The target is a bacteriocin immunity protein from Bacillaceae.

Target sequence: MTDLELLEAYRSLWSNRSLPAAAEEARAVLIEAIQRDLKDEMTHPRLRKSPYEKFALALKRISDSSLSTEAKYLLIRIYVTEAEKLIKLPHA

Starting binder sequence: QEYSEEESKMMEELIEEFGRFFAAILGISYEEAREIARDFGEALLSNSKEERREGIKMLAKILEAQ

In silico complex, binder last:
């Protein structure tokens, strides 16, 4: 699965998100979109959910989607990687 | 549930990643966390909607343990 195909799969999980990218930019655009989701940046700062809550919501959305098994694996792995950067890990 | 060779490799990588993540959250050994991650990964990608739901509940409980 190409990075552009994976970005399109991710975009399909959302009703109104535009994530245009050239093929060579696709992975960077995807990672940035996932980071924004985990930080809840589209929500007013006082109402933002925690990265913990956002992570669980995102995995639920991916898991319940009609995406291929390969797309689900690849997206979930990116979500774990990005969540590790944002979530304070008490025993790391 | 039956996995292709490619799907089995991807599942193993996911288990290893979640194993590290869960060990860091729960303060348990990687080996213990890896077993939890296996159960989680298999549930999350199950063809059964009920199993996927149980996987998400497991994740929520792990994250709330903090």
């Amino acid at each position: 699965m190409t990075d552009l195909e994976l970005l399109e799969a991710y975009r399909s999980l959302w009703s109104n998100r535009s994530l245009p990218a050239a093929a060579e930019e696709a992975r960077a655009v995807l990672i940035e979109a996932i980071q924004r989701d985990l930080k809840d940046e589209m929500t007013h700062p006082r109402l933002r959910k925690s990265p913990y809550e956002k992570f669980a919501l995102a995995l639920k959305r991916i898991s319940d989607s009609s995406l291929s098994t390969e797309a689900k694996y690849l997206l979930i792995r990116i979500y774990v990687t990005e969540a590790e950067k944002l979530i304070k890990l008490p025993h790391a | 549930q039956e996995y292709s060779e490619e799907e089995s490799k991807m599942m193993e990588e996911l288990i290893e990643e979640f194993g590290r993540f869960f060990a860091a959250i729960l303060g348990i050994s990687y080996e213990e966390a890896r077993e939890i991650a296996r159960d989680f990964g298999e549930a999350l990608l199950s063809n059964s909607k009920e199993e996927r739901r149980e996987g998400i509940k497991m994740l929520a409980k792990i994250l709330e343990a903090q």

Structures and outcomes alike are computed: a prediction, rather than an experiment, settles each comparison.

## Mutant 1: F21L+L45F

F21L+L45F leaves the design a stronger predicted binder than the starting sequence. On the binder's second helix, Leu45 touches target Lys72 and Tyr73, and the larger Phe45 also reaches Thr69 and Ile76. On its first helix, Leu21 keeps the contact that Phe21 makes with target Phe55 but gives up Glu84 and Leu89. Broader packing by the new ring is a plausible source of the gain, although neither swap is tested alone. Both carry forward, and this mutant becomes the incumbent, the best design so far.

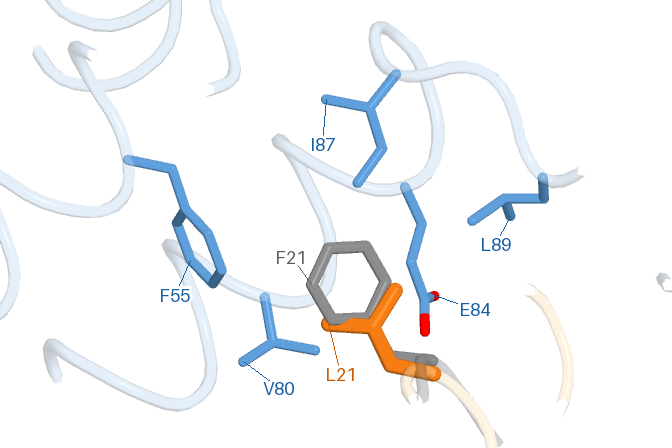
F21L beside target Phe55, Glu84 and Leu89, with the old side chain in gray, the new one in orange and target residues in blue. Only one of the repeated predictions is pictured each time, with dashes for its possible hydrogen bonds; only those that persist from model to model count as bonds in the text.

## Mutant 2: L21E+A24M

The modeled complex suggests that L21E+A24M greatly loosens binding relative to the incumbent. Binder Leu21 rests on target Phe55, while Ala24 fits against target Leu89 and Ala92. The mutant cannot be placed reliably. A charge beside an aromatic ring and extra bulk at a close contact are both possible causes.

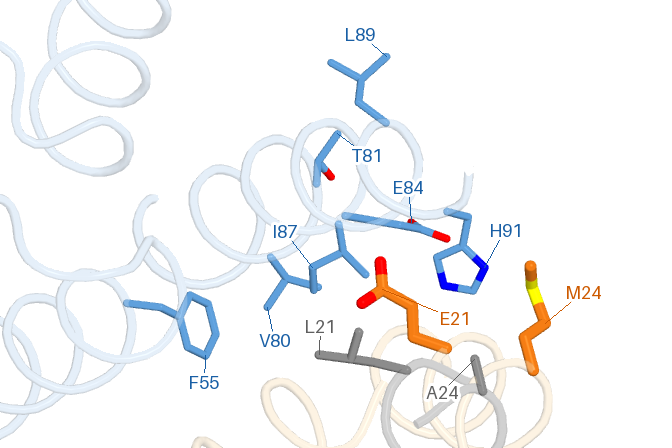
L21E+A24M near target Phe55, Leu89 and His91.

## Mutant 3: I25N+Q66D

Computationally, the binder carrying I25N+Q66D binds far less favorably than the incumbent. Binder Ile25 lies against target Leu89, which the polar Asn25 only grazes. The shorter Asp66 retains target Pro90 but loses the hydrogen bond and packing that Gln66 offers target Tyr52. Binder Ala24 also loses its contacts, suggesting that the hold on the target's C-terminal tail slips.

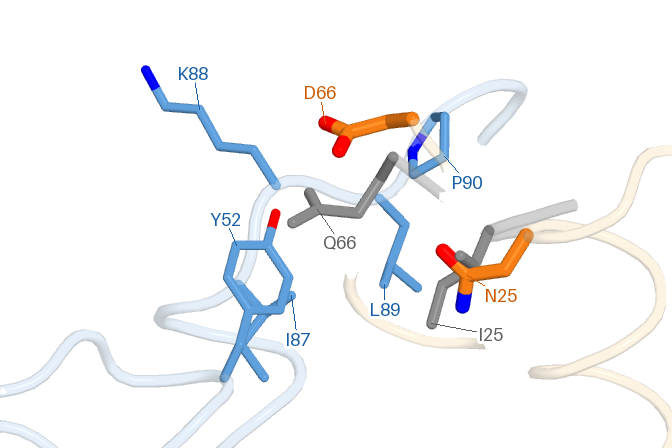
I25N+Q66D near target Tyr52, Leu89 and Pro90.

## Mutant 4: E7F+L44S

E7F+L44S yields a much weaker predicted binder. In the incumbent, Glu7 touches target Thr69, and Leu44 meets target Ser63 and Ile76, with a hydrogen bond from its backbone to Ser63. Serine could keep that bond but supplies little nonpolar surface. Without a dependable model of the complex, neither swap can be singled out.

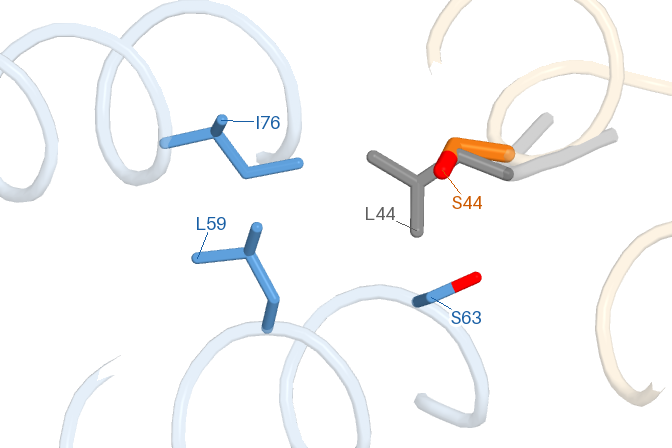
L44S beside target Leu59, Ser63 and Ile76.

## Mutant 5: E17L+F45M

The model suggests that E17L+F45M leaves binding about unchanged, so the incumbent stays. Binder Leu17 still lies against target Arg77 but cannot form the salt bridge made by Glu17. Met45 keeps target Thr69 and Lys72 while losing Tyr73 and Ile76. Apparently neither the bridge nor the ring is indispensable, though one swap could be offsetting the other.

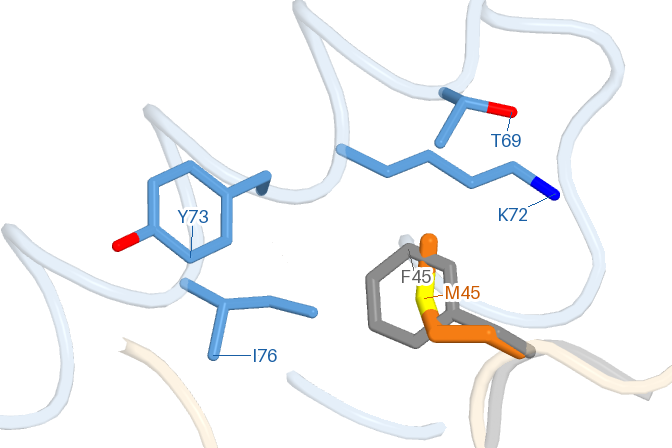
F45M among target Thr69, Lys72, Tyr73 and Ile76.

## Mutant 6: L14F+L44W

In the computation, L14F+L44W compares very unfavorably with the incumbent. Both binder leucines touch target Ile76, and Leu14 also meets Tyr73 and Arg77. No trustworthy arrangement emerges for the mutant, perhaps because the larger aromatic side chains overfill the space between binder and target helices.

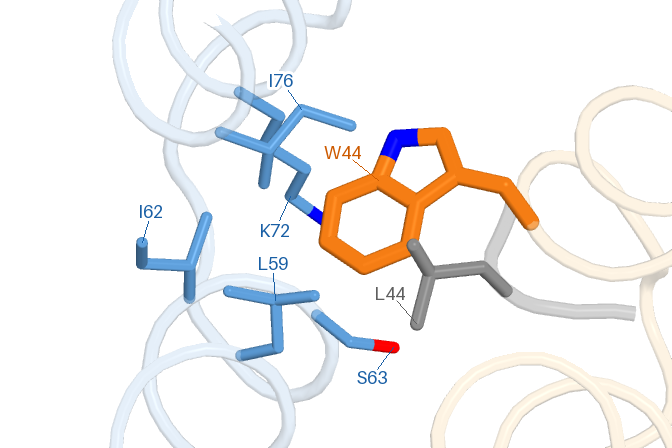
L44W near target Leu59, Ser63 and Ile76.

## Mutant 7: L14F+E17R

L14F+E17R leaves a binder predicted to be far weaker. Binder Leu14 and Glu17 both contact target Arg77 in the incumbent, the latter through a salt bridge. The mutant's contacts are uncertain, but crowding by phenylalanine or a second positive charge near Arg77 could account for the loss.

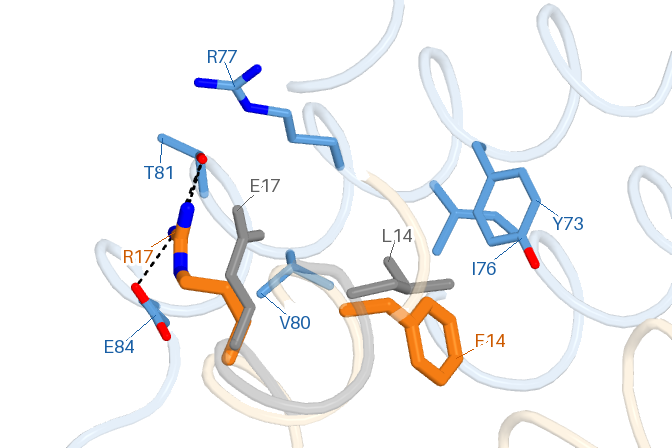
L14F+E17R near target Tyr73, Ile76, Arg77 and Glu84.

## Mutant 8: M11P+E17R

The modeled complex suggests that M11P+E17R loosens binding. Binder Arg17 leaves target Arg77 for packing with Val80, a hydrogen bond to Thr81 and a salt bridge with Glu84, so the reversed charge can find partners. Pro11 touches target Tyr73 as Met11 does, but binder Glu7 and Met10 lose contacts. Proline lacks the amide hydrogen that a helix needs and may distort this stretch.

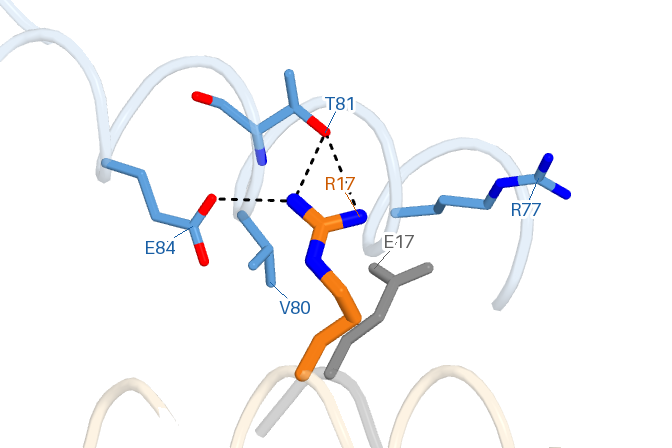
E17R beside target Arg77, Val80, Thr81 and Glu84.

## Mutant 9: L14E+Q66E

Computationally, the binder with L14E+Q66E binds much less favorably than the incumbent. Binder Leu14 nestles among target Tyr73, Ile76 and Arg77, and Gln66 hydrogen-bonds to target Tyr52. The mutant has no well-defined placement. The cost of stripping water from a carboxylate at position 14 is a likely contributor, even with Arg77 nearby.

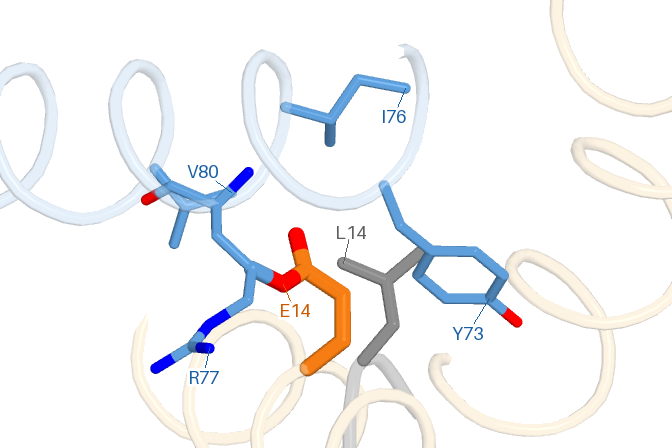
L14E among target Tyr73, Ile76, Arg77 and Val80.

## Mutant 10: D39T+G55A

D39T+G55A makes the design a stronger predicted binder. Neither binder position holds a steady contact with the target before or after, and binder Leu14, Phe40 and Leu44 even lose some packing, so the contacts do not explain the gain. Alanine favors helices more than glycine does and may steady the third helix, but this is conjecture. Both swaps carry forward into the new incumbent.

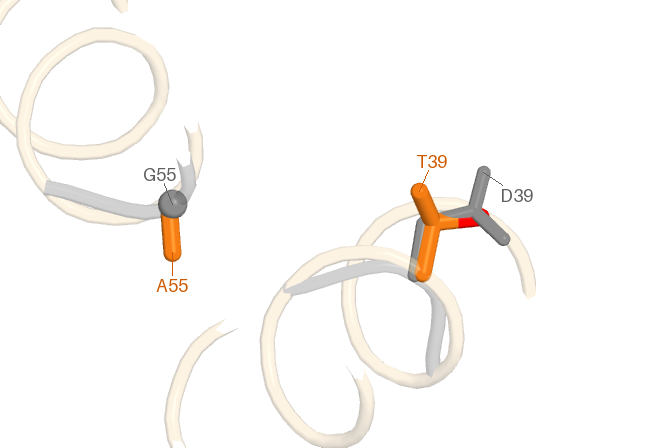
D39T+G55A, with no target residue close enough to be drawn.

## Mutant 11: A24S+F45L

The model suggests that A24S+F45L loosens binding relative to the new incumbent. Binder Ser24 preserves the alanine's contacts and adds a hydrogen bond with target His91. Returning to Leu45 keeps target Lys72 and Tyr73 but forfeits Thr69 and Ile76. Reach may matter here, since the methionine tolerated in mutant 5 still extends to Thr69.

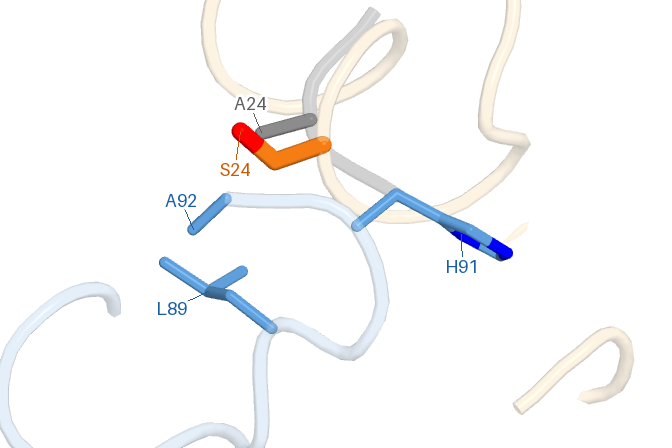
A24S beside target Leu89, His91 and Ala92.

## Mutant 12: F40V+L59W

The computed binding of F40V+L59W is far less favorable than the incumbent's. Binder Phe40 only brushes target Leu59, and Val40 makes no lasting contact. Binder Leu59 sits on target Phe55 and Ala56, whereas Trp59 spans target Phe55, Leu59 and Val80. Binder Phe18 and Leu21 both lose target Phe55, so the tryptophan appears to displace its neighbors from the hydrophobic patch.

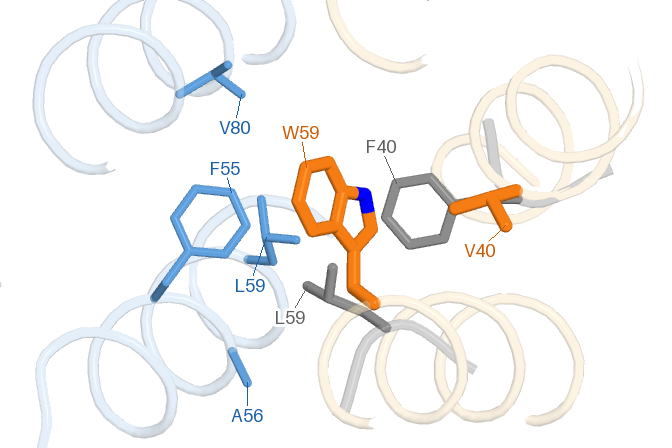
F40V+L59W near target Phe55, Ala56, Leu59 and Val80.

## Mutant 13: L14Y+F45E

L14Y+F45E leaves a much weaker binder in the prediction. Binder Leu14 and Phe45 both cover target Tyr73 and Ile76. The new contacts cannot be assigned, but added bulk on one side and a charge on the other plausibly spoil this shared nonpolar packing.

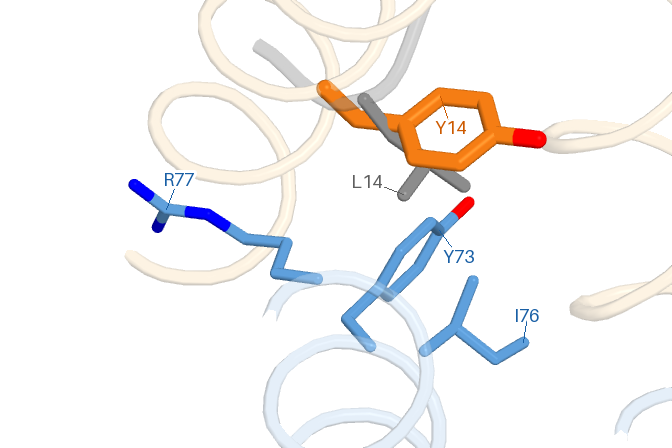
L14Y beside target Tyr73, Ile76 and Arg77.

## Mutant 14: R52Y+R53K

Modeling suggests that R52Y+R53K sharply loosens binding. In the incumbent, both arginines form salt bridges with target Asp64, although Arg53 also lies near the like-charged target Lys60. The mutant's position on the target is unresolved. Tyrosine removes a positive charge, and the shorter lysine may be unable to sustain the pairing alone.

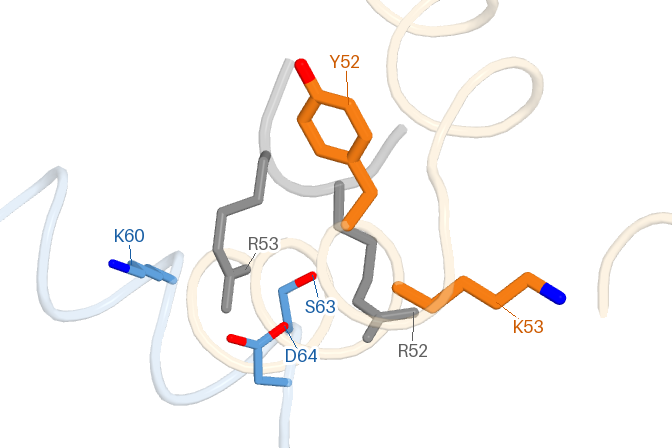
R52Y+R53K laid onto the incumbent's pose, near target Lys60, Ser63 and Asp64.

## Mutant 15: A24F+R52P

Computationally, A24F+R52P fares far worse than the incumbent. Binder Ala24 sits close enough to target His91 for their backbones to hydrogen-bond, and Arg52 pairs with target Asp64. No reliable complex results. Phenylalanine may crowd the target's tail, while proline removes a charge and may disturb the binder's third helix.

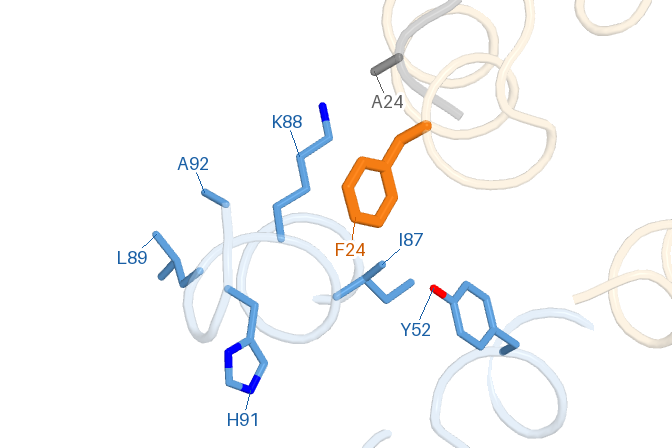
A24F near target Leu89, His91 and Ala92.

## Mutant 16: M11L+E17L

M11L+E17L gives a weaker predicted binder. Binder Leu11 loses the methionine's contact with target Tyr73. Leu17 lies against target Arg77 and Val80 but gives up the salt bridge. Because E17L is tolerated in mutant 5, suspicion falls on M11L, though the background and the accompanying swap both differ.

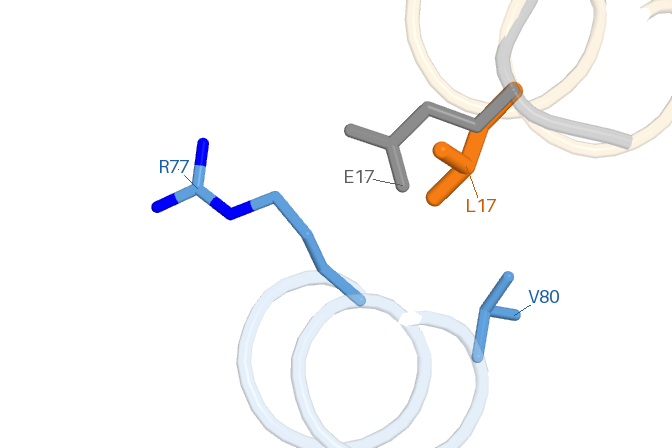
E17L beside target Arg77 and Val80.

## Mutant 17: E7Q+L21V

The modeled complex suggests that E7Q+L21V greatly loosens binding. Binder Gln7 keeps the glutamate's contact with target Thr69, but Val21 touches target Glu84 in place of Phe55. Binder Glu17 and Gln66 also lose some packing. Valine, shorter than leucine and less suited to a helix, is the likelier cause.

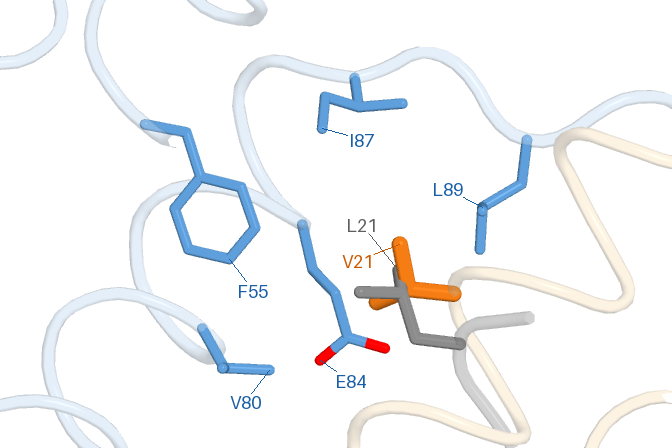
L21V near target Phe55, Val80 and Glu84.

## Mutant 18: R52T+Q66W

In the computation, the binder carrying R52T+Q66W binds far less favorably. In the incumbent, Arg52 pairs with target Asp64, and Gln66 hydrogen-bonds to target Tyr52 and the backbone of Lys88. The mutant cannot be positioned with confidence. Threonine cannot form the salt bridge, and tryptophan is unlikely to reproduce both bonds of the amide.

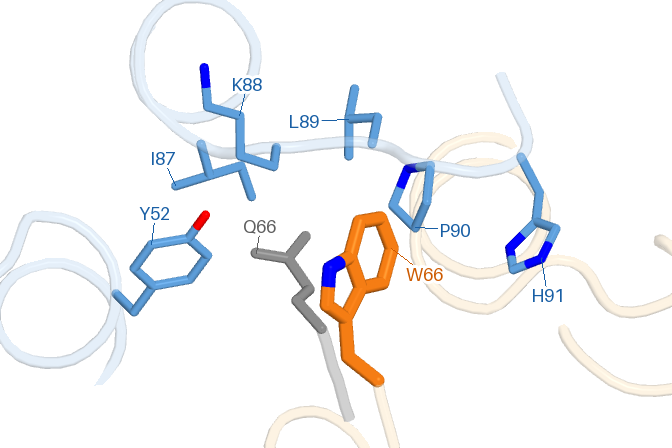
Q66W laid onto the incumbent's pose, near target Tyr52, Lys88 and Pro90.

## Mutant 19: G27D+Q66F

G27D+Q66F leaves a far weaker predicted binder. Binder Gly27 skims target His91, while Asp27 has no stable partner. Phe66 lies against target Tyr52, Ile87 and Lys88 but lacks the glutamine's hydrogen bonds. Binder Ala24 and Ile25 also lose contacts with the target's tail, which could reflect either the new ring or the loss of a flexible glycine from the binder's loop.

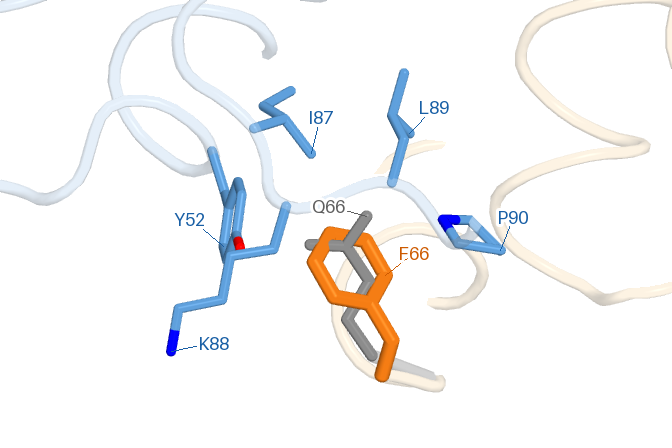
Q66F beside target Tyr52, Ile87 and Lys88.

## The resulting design and the target's preferences

The best design overall is mutant 10, which carries F21L+D39T+L45F+G55A and is predicted to bind more strongly than the starting sequence.

Final binder sequence: QEYSEEESKMMEELIEEFGRLFAAILGISYEEAREIARTFGEALFSNSKEERREAIKMLAKILEAQ

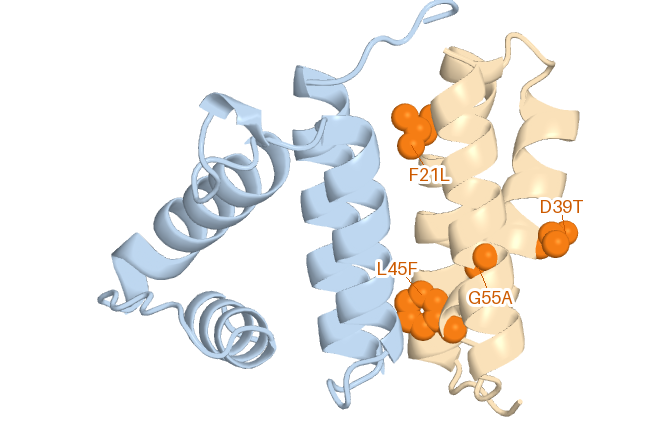
The final complex, with the target in pale blue, the binder in pale orange and the side chains that differ from the start as orange spheres.

The predictions favor a hydrophobic center with closely matched side-chain sizes, although paired swaps make each positional preference an inference. Binder Phe18, which is never varied, lies across target Phe55, Leu59, Ile76 and Val80. Around it, leucine is favored at binder positions 14, 21, 44 and 59. Near target Tyr73, the models prefer methionine at position 11 and a far-reaching nonpolar residue at 45, either phenylalanine or possibly methionine.

At the edges, the predictions favor arginines at binder positions 52 and 53 opposite target Asp64. Along the target's tail they favor a small residue at 24, a nonpolar one at 25 and a hydrogen-bonding glutamine at 66. Binder Glu13 and Glu17 complement target Arg77, though the bridge from position 17 appears dispensable. Positions without steady target contact also count, as Thr39 and Ala55 together show. The changes to avoid, on these predictions, are charges or oversized rings in the hydrophobic center, shortened side chains at 21 and 44, prolines within helices, and the loss of polar partners for target Asp64 and Tyr52.